Substitutions in an antibody Fv modelled against a DUF167 domain protein

The target is a DUF167 domain-containing protein from Hyphomicrobiales.

Target sequence: MAGLVLSVRLTPKAAQDRLDCASLEEGGAWRLKARVRAVPEDGKANAALVRLIAEELGVPKSAVGLDAGSRSREKRVRIETTPDRLEHALERLRRLSSAEEREPMRRR

Starting Fv, numbered sequentially along each chain: VH: EVQLVQSGAEVKKPGESLKISCKGSGYKFTISAIGWVRQMPGKGLEWMGIIYPLFGFTRYSPSFQGQVTISADKSISTAYLQWSSLKASDTAMYYCARPQELYDPEWFWGQGTLVTVSS VL: DIQMTQSPSSLSASVGDRVTITCRASQSDGSSINWYQQKPGKAPKLLIYATSNLASGVPSRFSGSGSGTDFTLTISSLQPEDFATYYCQQSKSAPWTFGQGTKVEVK

Predicted structure:
């Protein structure tokens, strides 16, 4: 098994679901922003975040764990999966970080 | 098991170029960082820099910025340390190391490559 | 960058002695200090990771502790194979800087 930790700034009640602004920090941790349409109540924004990460990084939802945060907008997300799937997820994160321009992801 | 196997000892003259290697096995090379450490004769361990092979992203300690080049070839699971023009002061033992990961917190080290630069 | 200052730089000890080596970080490192043993001509051997965790195959006479900026490696009863040089290392984030080393010599 292999894994990584994401530090996610979550914006609920956004106009769309998307991941933005991935950057690799020192020590191998990733920082990114996420927007979800879901409201922050009853765990709805958290569930939407888990689905969005799983879909965009190409991992099963069961591979995505959400740690309890001290603040509602700052989330620590843990991914535990196979090394091959983690490589694919890291490639997707790299594409987000290599985009110098701020383009919204297009989703159907 | 994680193994890091380095290229053999080198004897060089000042001004010559050199590229030494570190081949990783027993893990997925591309998702891990590889770093380089210098140890001058009778001296301590000095961190030189790191590469993340999947991205080609490198970071150098300030003392080594511009002095060496760190690179990797993902297709053969190999990291490199390279000088364009060696100096006698480059005489040292050089280690590669794989730092901790989320599900493997231990560091793994290559056996070392002795580089001797003398007239 | 976090500088690591080790003390003492050397010490003399006998088999059976309790040996303590300290390491100070220039700023708080949390729980991310490694300790290594090195013998001449050999690669460093990891003893302790994340301040207090014993590495695989390392004897239980080695232990690590500390917090904030002050960290300690302890050998509870020195053995003949423990005469070596010891290094601390900041391992939270690159650059993963080392202390200058502590040589443990035969009394």

All structures, and all judgments of whether binding rises, falls or holds, are computed rather than measured.

Heavy K28S with light S93Y appears detrimental to predicted binding. In the starting design, heavy Lys28 of CDR-H1 lies against the target's Pro83 and forms salt bridges with the helical Asp84 and Glu87, while light Ser93 only grazes target Gly27. The variant cannot be placed reliably. Serine is short and uncharged, so loss of the salt bridges is a plausible cause.

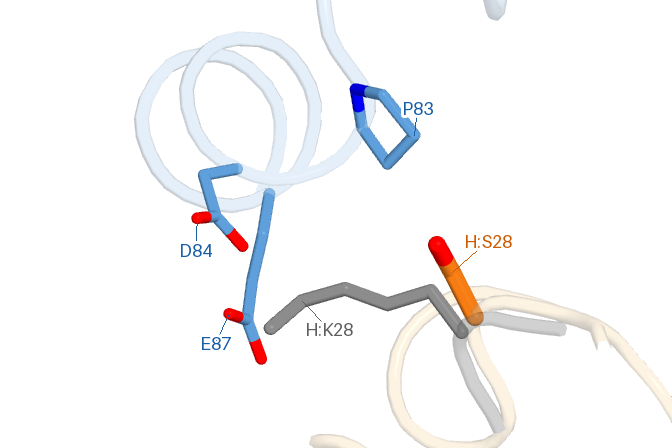
Heavy K28S on the lead's pose near target Pro83, Asp84 and Glu87, with the old side chain gray, the new one orange and target residues blue. Only one of the repeated predictions is pictured each time, with dashes for its possible hydrogen bonds; only those that persist from model to model count as bonds in the text.

Heavy R59N with light A94R is a predicted loss for binding. Heavy Arg59 of CDR-H2 forms a salt bridge with Glu26 in a target loop that light Ala94 just brushes. The variant's pose is uncertain, but a light-chain arginine apparently does not make up for the one removed.

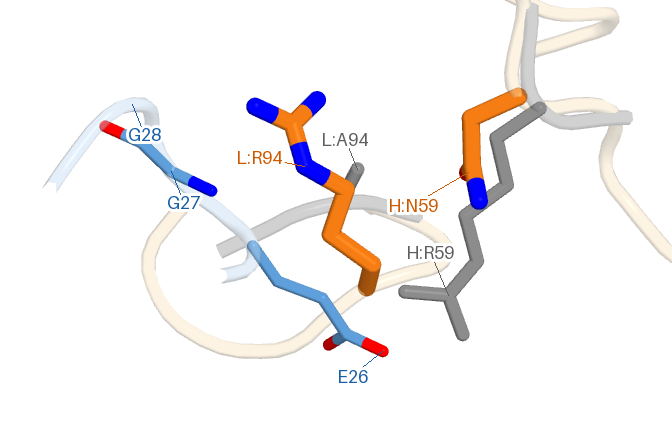
Heavy R59N and light A94R on the lead's pose, near target Glu26, Gly27 and Gly28.

Where heavy K28H/I34L/Q100D is introduced, predicted affinity slips. Heavy Ile34 and Gln100 have no persistent target contact, and no dependable pose emerges for the variant. Histidine is mostly neutral and probably replaces lysine poorly beside two carboxylates, although indirect effects of the other substitutions are possible.

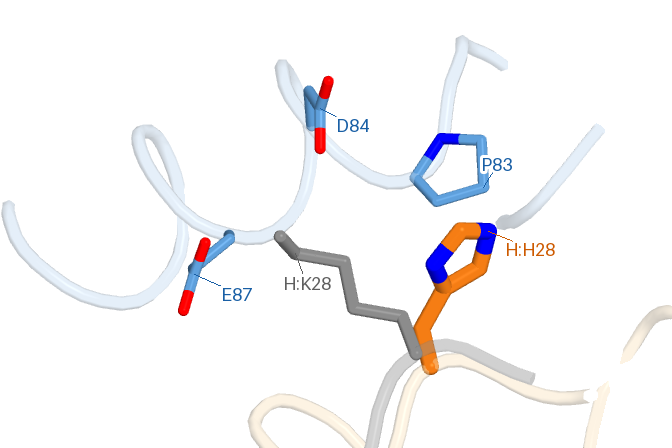
Heavy K28H on the lead's pose, near target Pro83, Asp84 and Glu87.

Relative to the current lead, still the starting design, heavy K28S/F55L lowers computed affinity. Heavy Phe55 of CDR-H2 rests on a largely hydrophobic patch formed by target Leu24, Trp30, Leu90 and Arg94. The new contacts are unresolved. Leucine stays hydrophobic, and removing the Lys28 charge could account for the decline by itself.

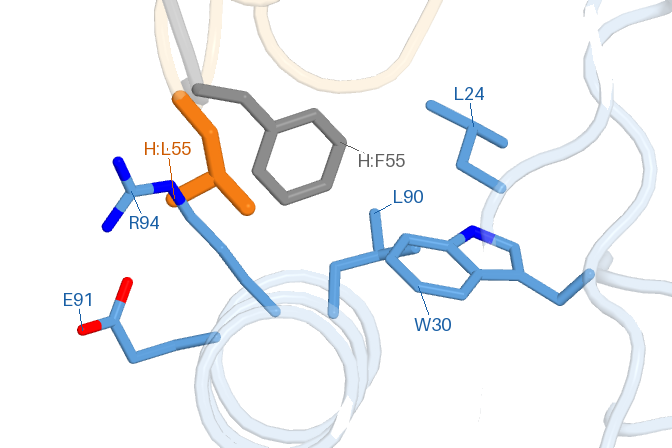
Heavy F55L with target Leu24, Trp30, Leu90, Glu91 and Arg94.

The binder is next modified by heavy I31L/F55S, and its expected affinity falls. Heavy Ile31 of CDR-H1 sits against target Pro83, Glu87 and Leu90. The variant has no settled pose, but serine likely covers too little of the Trp30 patch, and leucine's different branching may fit the helix less well.

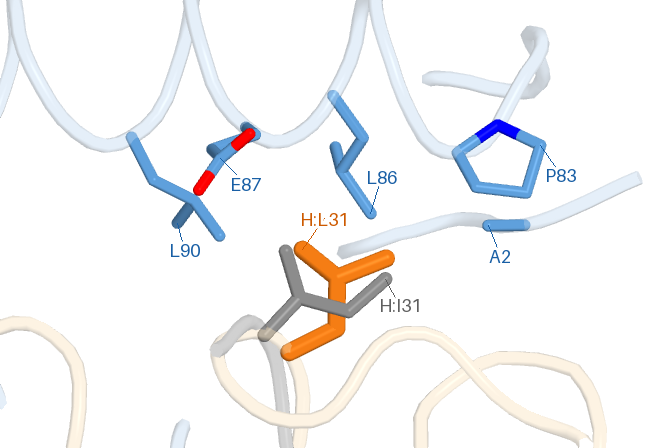
Heavy I31L on the lead's pose, near target Pro83, Leu86, Glu87 and Leu90.

Heavy Y52F with light A94E appears unfavorable for modelled binding. Heavy Tyr52 of CDR-H2 contacts target Leu24 and Gly28, with no hydrogen bond that would explain a need for its hydroxyl. The variant's placement is uncertain, but the new light-chain glutamate may repel target Glu26.

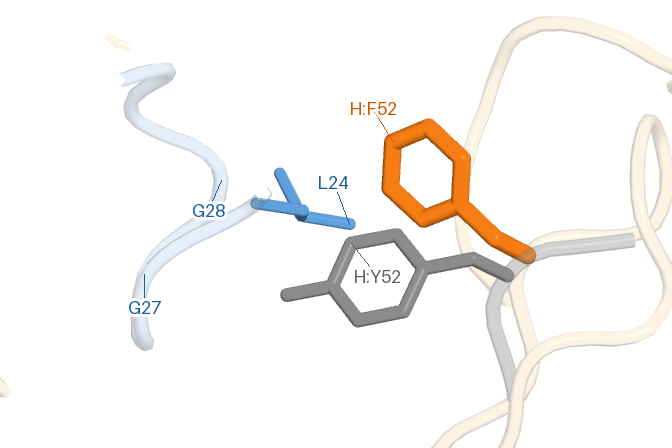
Heavy Y52F on the lead's pose, near target Leu24, Gly27 and Gly28.

Heavy F55W/L102I with light S93D amounts to a computed loss for binding. Heavy Leu102 of CDR-H3 lies on Gly3 in a target strand. No reliable pose is obtained. Tryptophan may be too bulky for the patch under Phe55, or the light-chain aspartate may sit poorly near the acidic Glu26 loop.

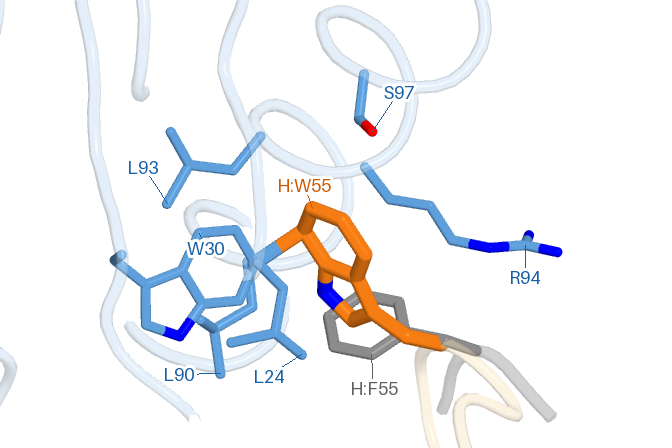
Heavy F55W with target Leu24, Trp30, Leu90 and Arg94.

With heavy Y52R/L54K and light S93T, predicted affinity declines. Heavy Leu54 of CDR-H2 covers target Leu90 between Glu87 and Glu91, and the variant yields no clear arrangement. Although those glutamates might attract a lysine, two new charges beside target Leu24 and Leu90 probably disrupt nonpolar packing.

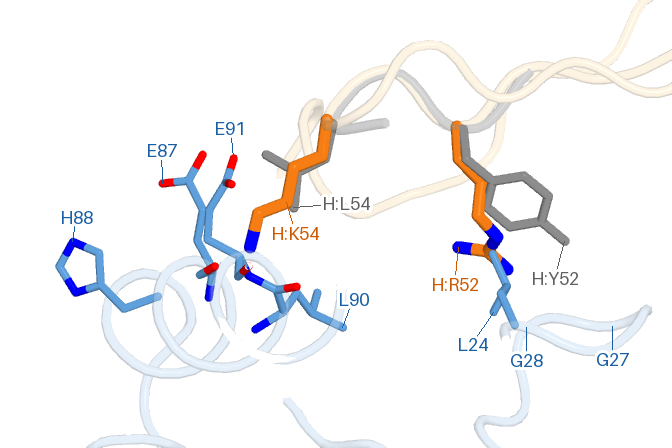
Heavy Y52R/L54K on the lead's pose, near target Leu24, Glu87, Leu90 and Glu91.

Against the same baseline, heavy E101Q/Y103W raises predicted affinity. In CDR-H3, Tyr103 contacts target Ala2, Gly3 and Glu80, hydrogen-bonding to the last. Trp103 gives up Glu80 but spreads over Met1, Ala2 and Gly3, and heavy Ile31 gains a contact with target Leu86. Heavy residue 101 makes no lasting contact in either form. The broader ring may help, as may removing a negative charge near an acidic surface. This variant becomes the current lead.

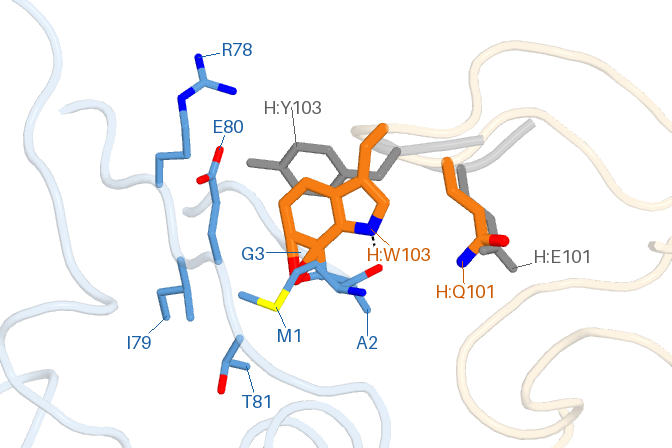
Heavy E101Q/Y103W with target Met1, Ala2, Gly3 and Glu80.

Heavy I31Y/L54H/L102Q is applied to this lead, and computed affinity falls sharply. The three original aliphatic side chains cover the target helix from Pro83 to Glu91 and the strand at Gly3 and Leu4. The variant cannot be positioned with confidence, and its larger or more polar groups probably spoil one or more of these contacts.

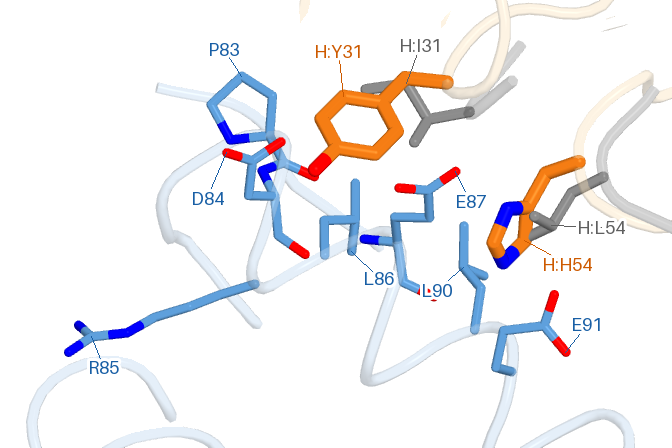
Heavy I31Y/L54H on the lead's pose, near target Pro83, Leu86, Glu87, Leu90 and Glu91.

Heavy T30H/I31A appears strongly detrimental to predicted binding. Heavy Thr30 hydrogen-bonds to target Glu87, and Ile31 meets Pro83, Leu86, Glu87 and Leu90. No trustworthy pose results. Histidine may not reproduce the threonine's bonding geometry, and alanine likely leaves a gap against the helix.

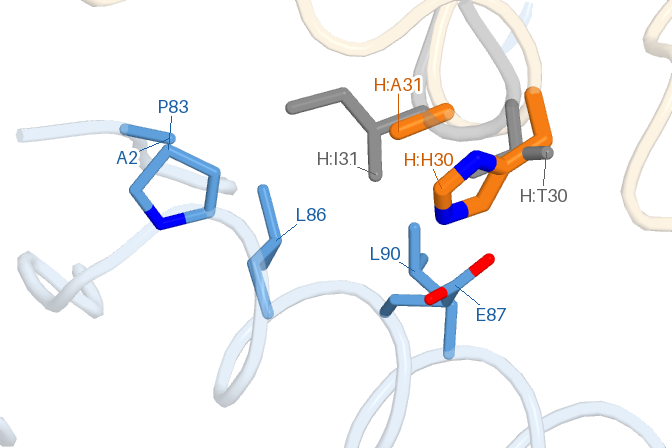
Heavy T30H/I31A on the lead's pose, near target Pro83, Leu86, Glu87 and Leu90.

Heavy K28H/W103Y is a loss for modelled binding. It removes the lysine that pairs with target Asp84 and Glu87, and returns to tyrosine where tryptophan covers Met1 through Gly3. The resulting contacts are undetermined, and either substitution could contribute.

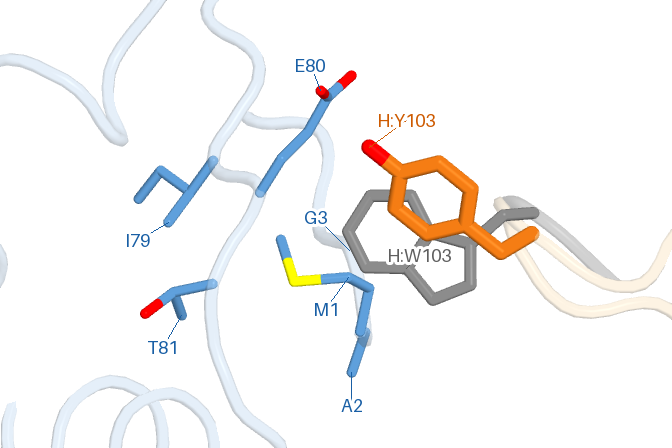
Heavy W103Y with target Met1, Ala2, Gly3 and Glu80.

Where heavy L102I and light S93G are made, expected affinity is roughly preserved. Heavy Ile102 keeps leucine's contacts with target Gly3 and Leu4 and adds Val5. Light Gly93 skims target Gly27, whereas the serine has no regular contact in this lead. Both changes seem tolerated, suggesting that L102I was not the main liability in its earlier combination. Neither is carried forward.

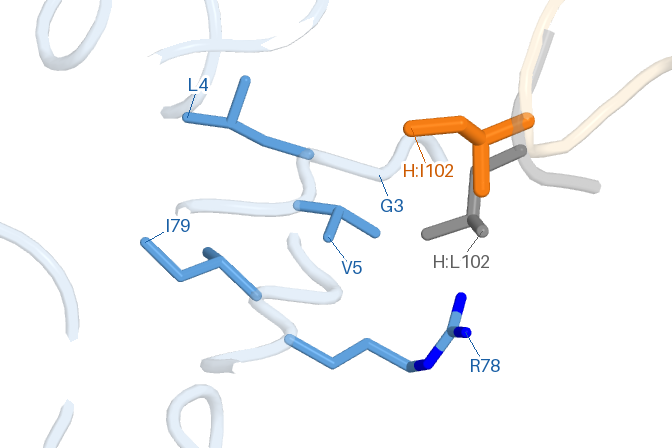
Heavy L102I with target Gly3, Leu4 and Val5.

Compared with the current lead, heavy T30I/F55L/L102F greatly lowers predicted affinity. The variant's pose is unresolved. Isoleucine cannot keep the threonine's hydrogen bond to target Glu87, and phenylalanine may crowd Gly3 and Leu4. The effect of leucine on the Trp30 patch cannot be separated from these.

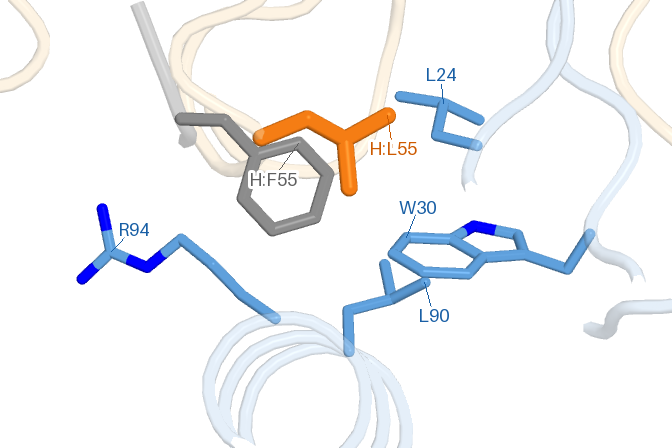
Heavy F55L on the lead's pose, near target Leu24, Trp30, Leu90 and Arg94.

When the binder carries heavy F55L/F57I, its computed affinity rises. Heavy Leu55 retains target Trp30, Leu90 and Arg94 but loses Leu24, which heavy Ile57 contacts as Phe57 did. Heavy Arg59 gains a hydrogen bond to the Leu24 backbone. The two smaller side chains may let CDR-H2 settle more closely, and the earlier declines with F55L probably reflect its accompanying substitutions. This variant becomes the current lead.

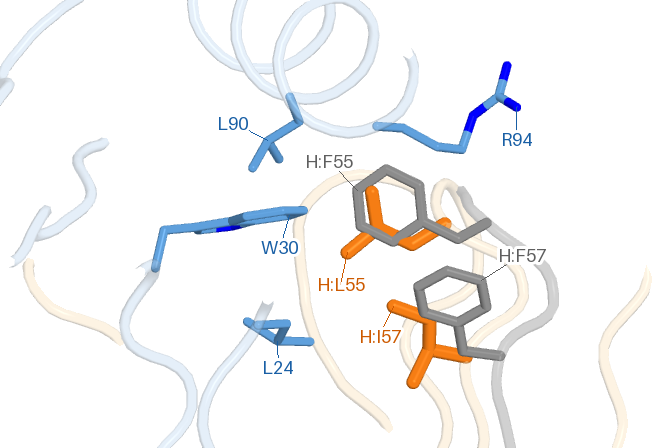
Heavy F55L/F57I with target Leu24, Trp30, Leu90 and Arg94.

Heavy Y52Q/D104L with light A94N appears highly beneficial to predicted binding. The pose shifts, and heavy Gln52 lies against target Trp30 and Leu90, whereas tyrosine touched Leu24. Light Asn94 meets target Glu26 more fully than alanine did, heavy Trp47 and Ile50 join it there, and Ile50 also reaches Leu24. Three contacts are lost, between heavy Ile31 and target Leu90, heavy Leu102 and target Leu4, and heavy Trp103 and target Ala2. Heavy residue 104 has no stable target contact before or after. The slimmer, neutral glutamine may permit the new seating, and losing an aspartate may ease repulsion, but no substitution can be credited alone. All three are kept.

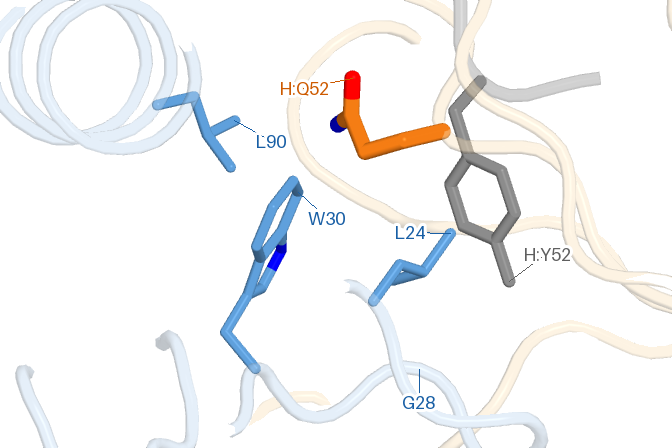
Heavy Y52Q with target Leu24, Gly28, Trp30 and Leu90.

This last variant is the best overall. It carries heavy Y52Q/F55L/F57I/E101Q/Y103W/D104L and light A94N and is predicted to bind far better than the start, with moderate confidence in the modelled interface.

Final Fv: VH: EVQLVQSGAEVKKPGESLKISCKGSGYKFTISAIGWVRQMPGKGLEWMGIIQPLLGITRYSPSFQGQVTISADKSISTAYLQWSSLKASDTAMYYCARPQQLWLPEWFWGQGTLVTVSS VL: DIQMTQSPSSLSASVGDRVTITCRASQSDGSSINWYQQKPGKAPKLLIYATSNLASGVPSRFSGSGSGTDFTLTISSLQPEDFATYYCQQSKSNPWTFGQGTKVEVK

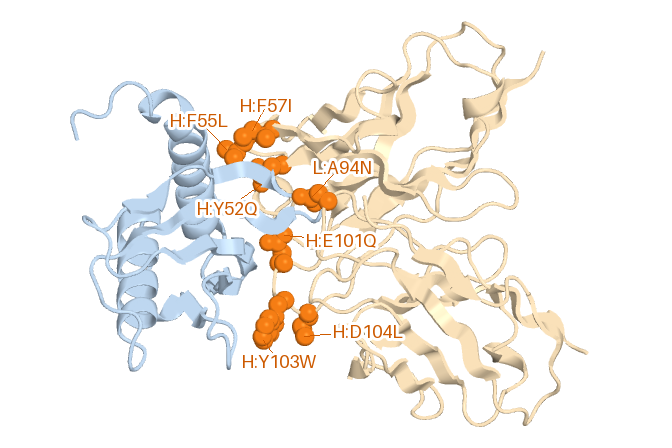
The final complex, with the target pale blue, the binder pale orange and side chains that differ from the start as orange spheres.

The predictions favor a positive charge at heavy 28 for target Asp84 and Glu87, and a small hydrogen-bond donor at heavy 30 for Glu87. Medium aliphatic side chains at heavy 31, 54, 55 and 57 suit the surface formed by target Leu24, Trp30, Pro83, Leu86 and Leu90, with neutral glutamine at heavy 52 alongside. Around target Glu26 and Gly27, they favor heavy Trp47 and Ile50 with light Asn94 and Trp96. Heavy Arg59 also contacts Glu26 and bonds to the Leu24 backbone, although it ends up near the like charge of target Arg31. CDR-H3 fares best with leucine or isoleucine at 102 against target Gly3, tryptophan at 103, which finally rests on target Asp67 and Arg78, and neutral residues at 101 and 104.

Because substitutions were made in groups, these preferences remain inferences. The predictions disfavor removing heavy Lys28, Thr30, Ile31 or Arg59, placing charged residues, serine or tryptophan at the hydrophobic CDR-H2 contacts, and adding acidic side chains near the target's Glu26 loop.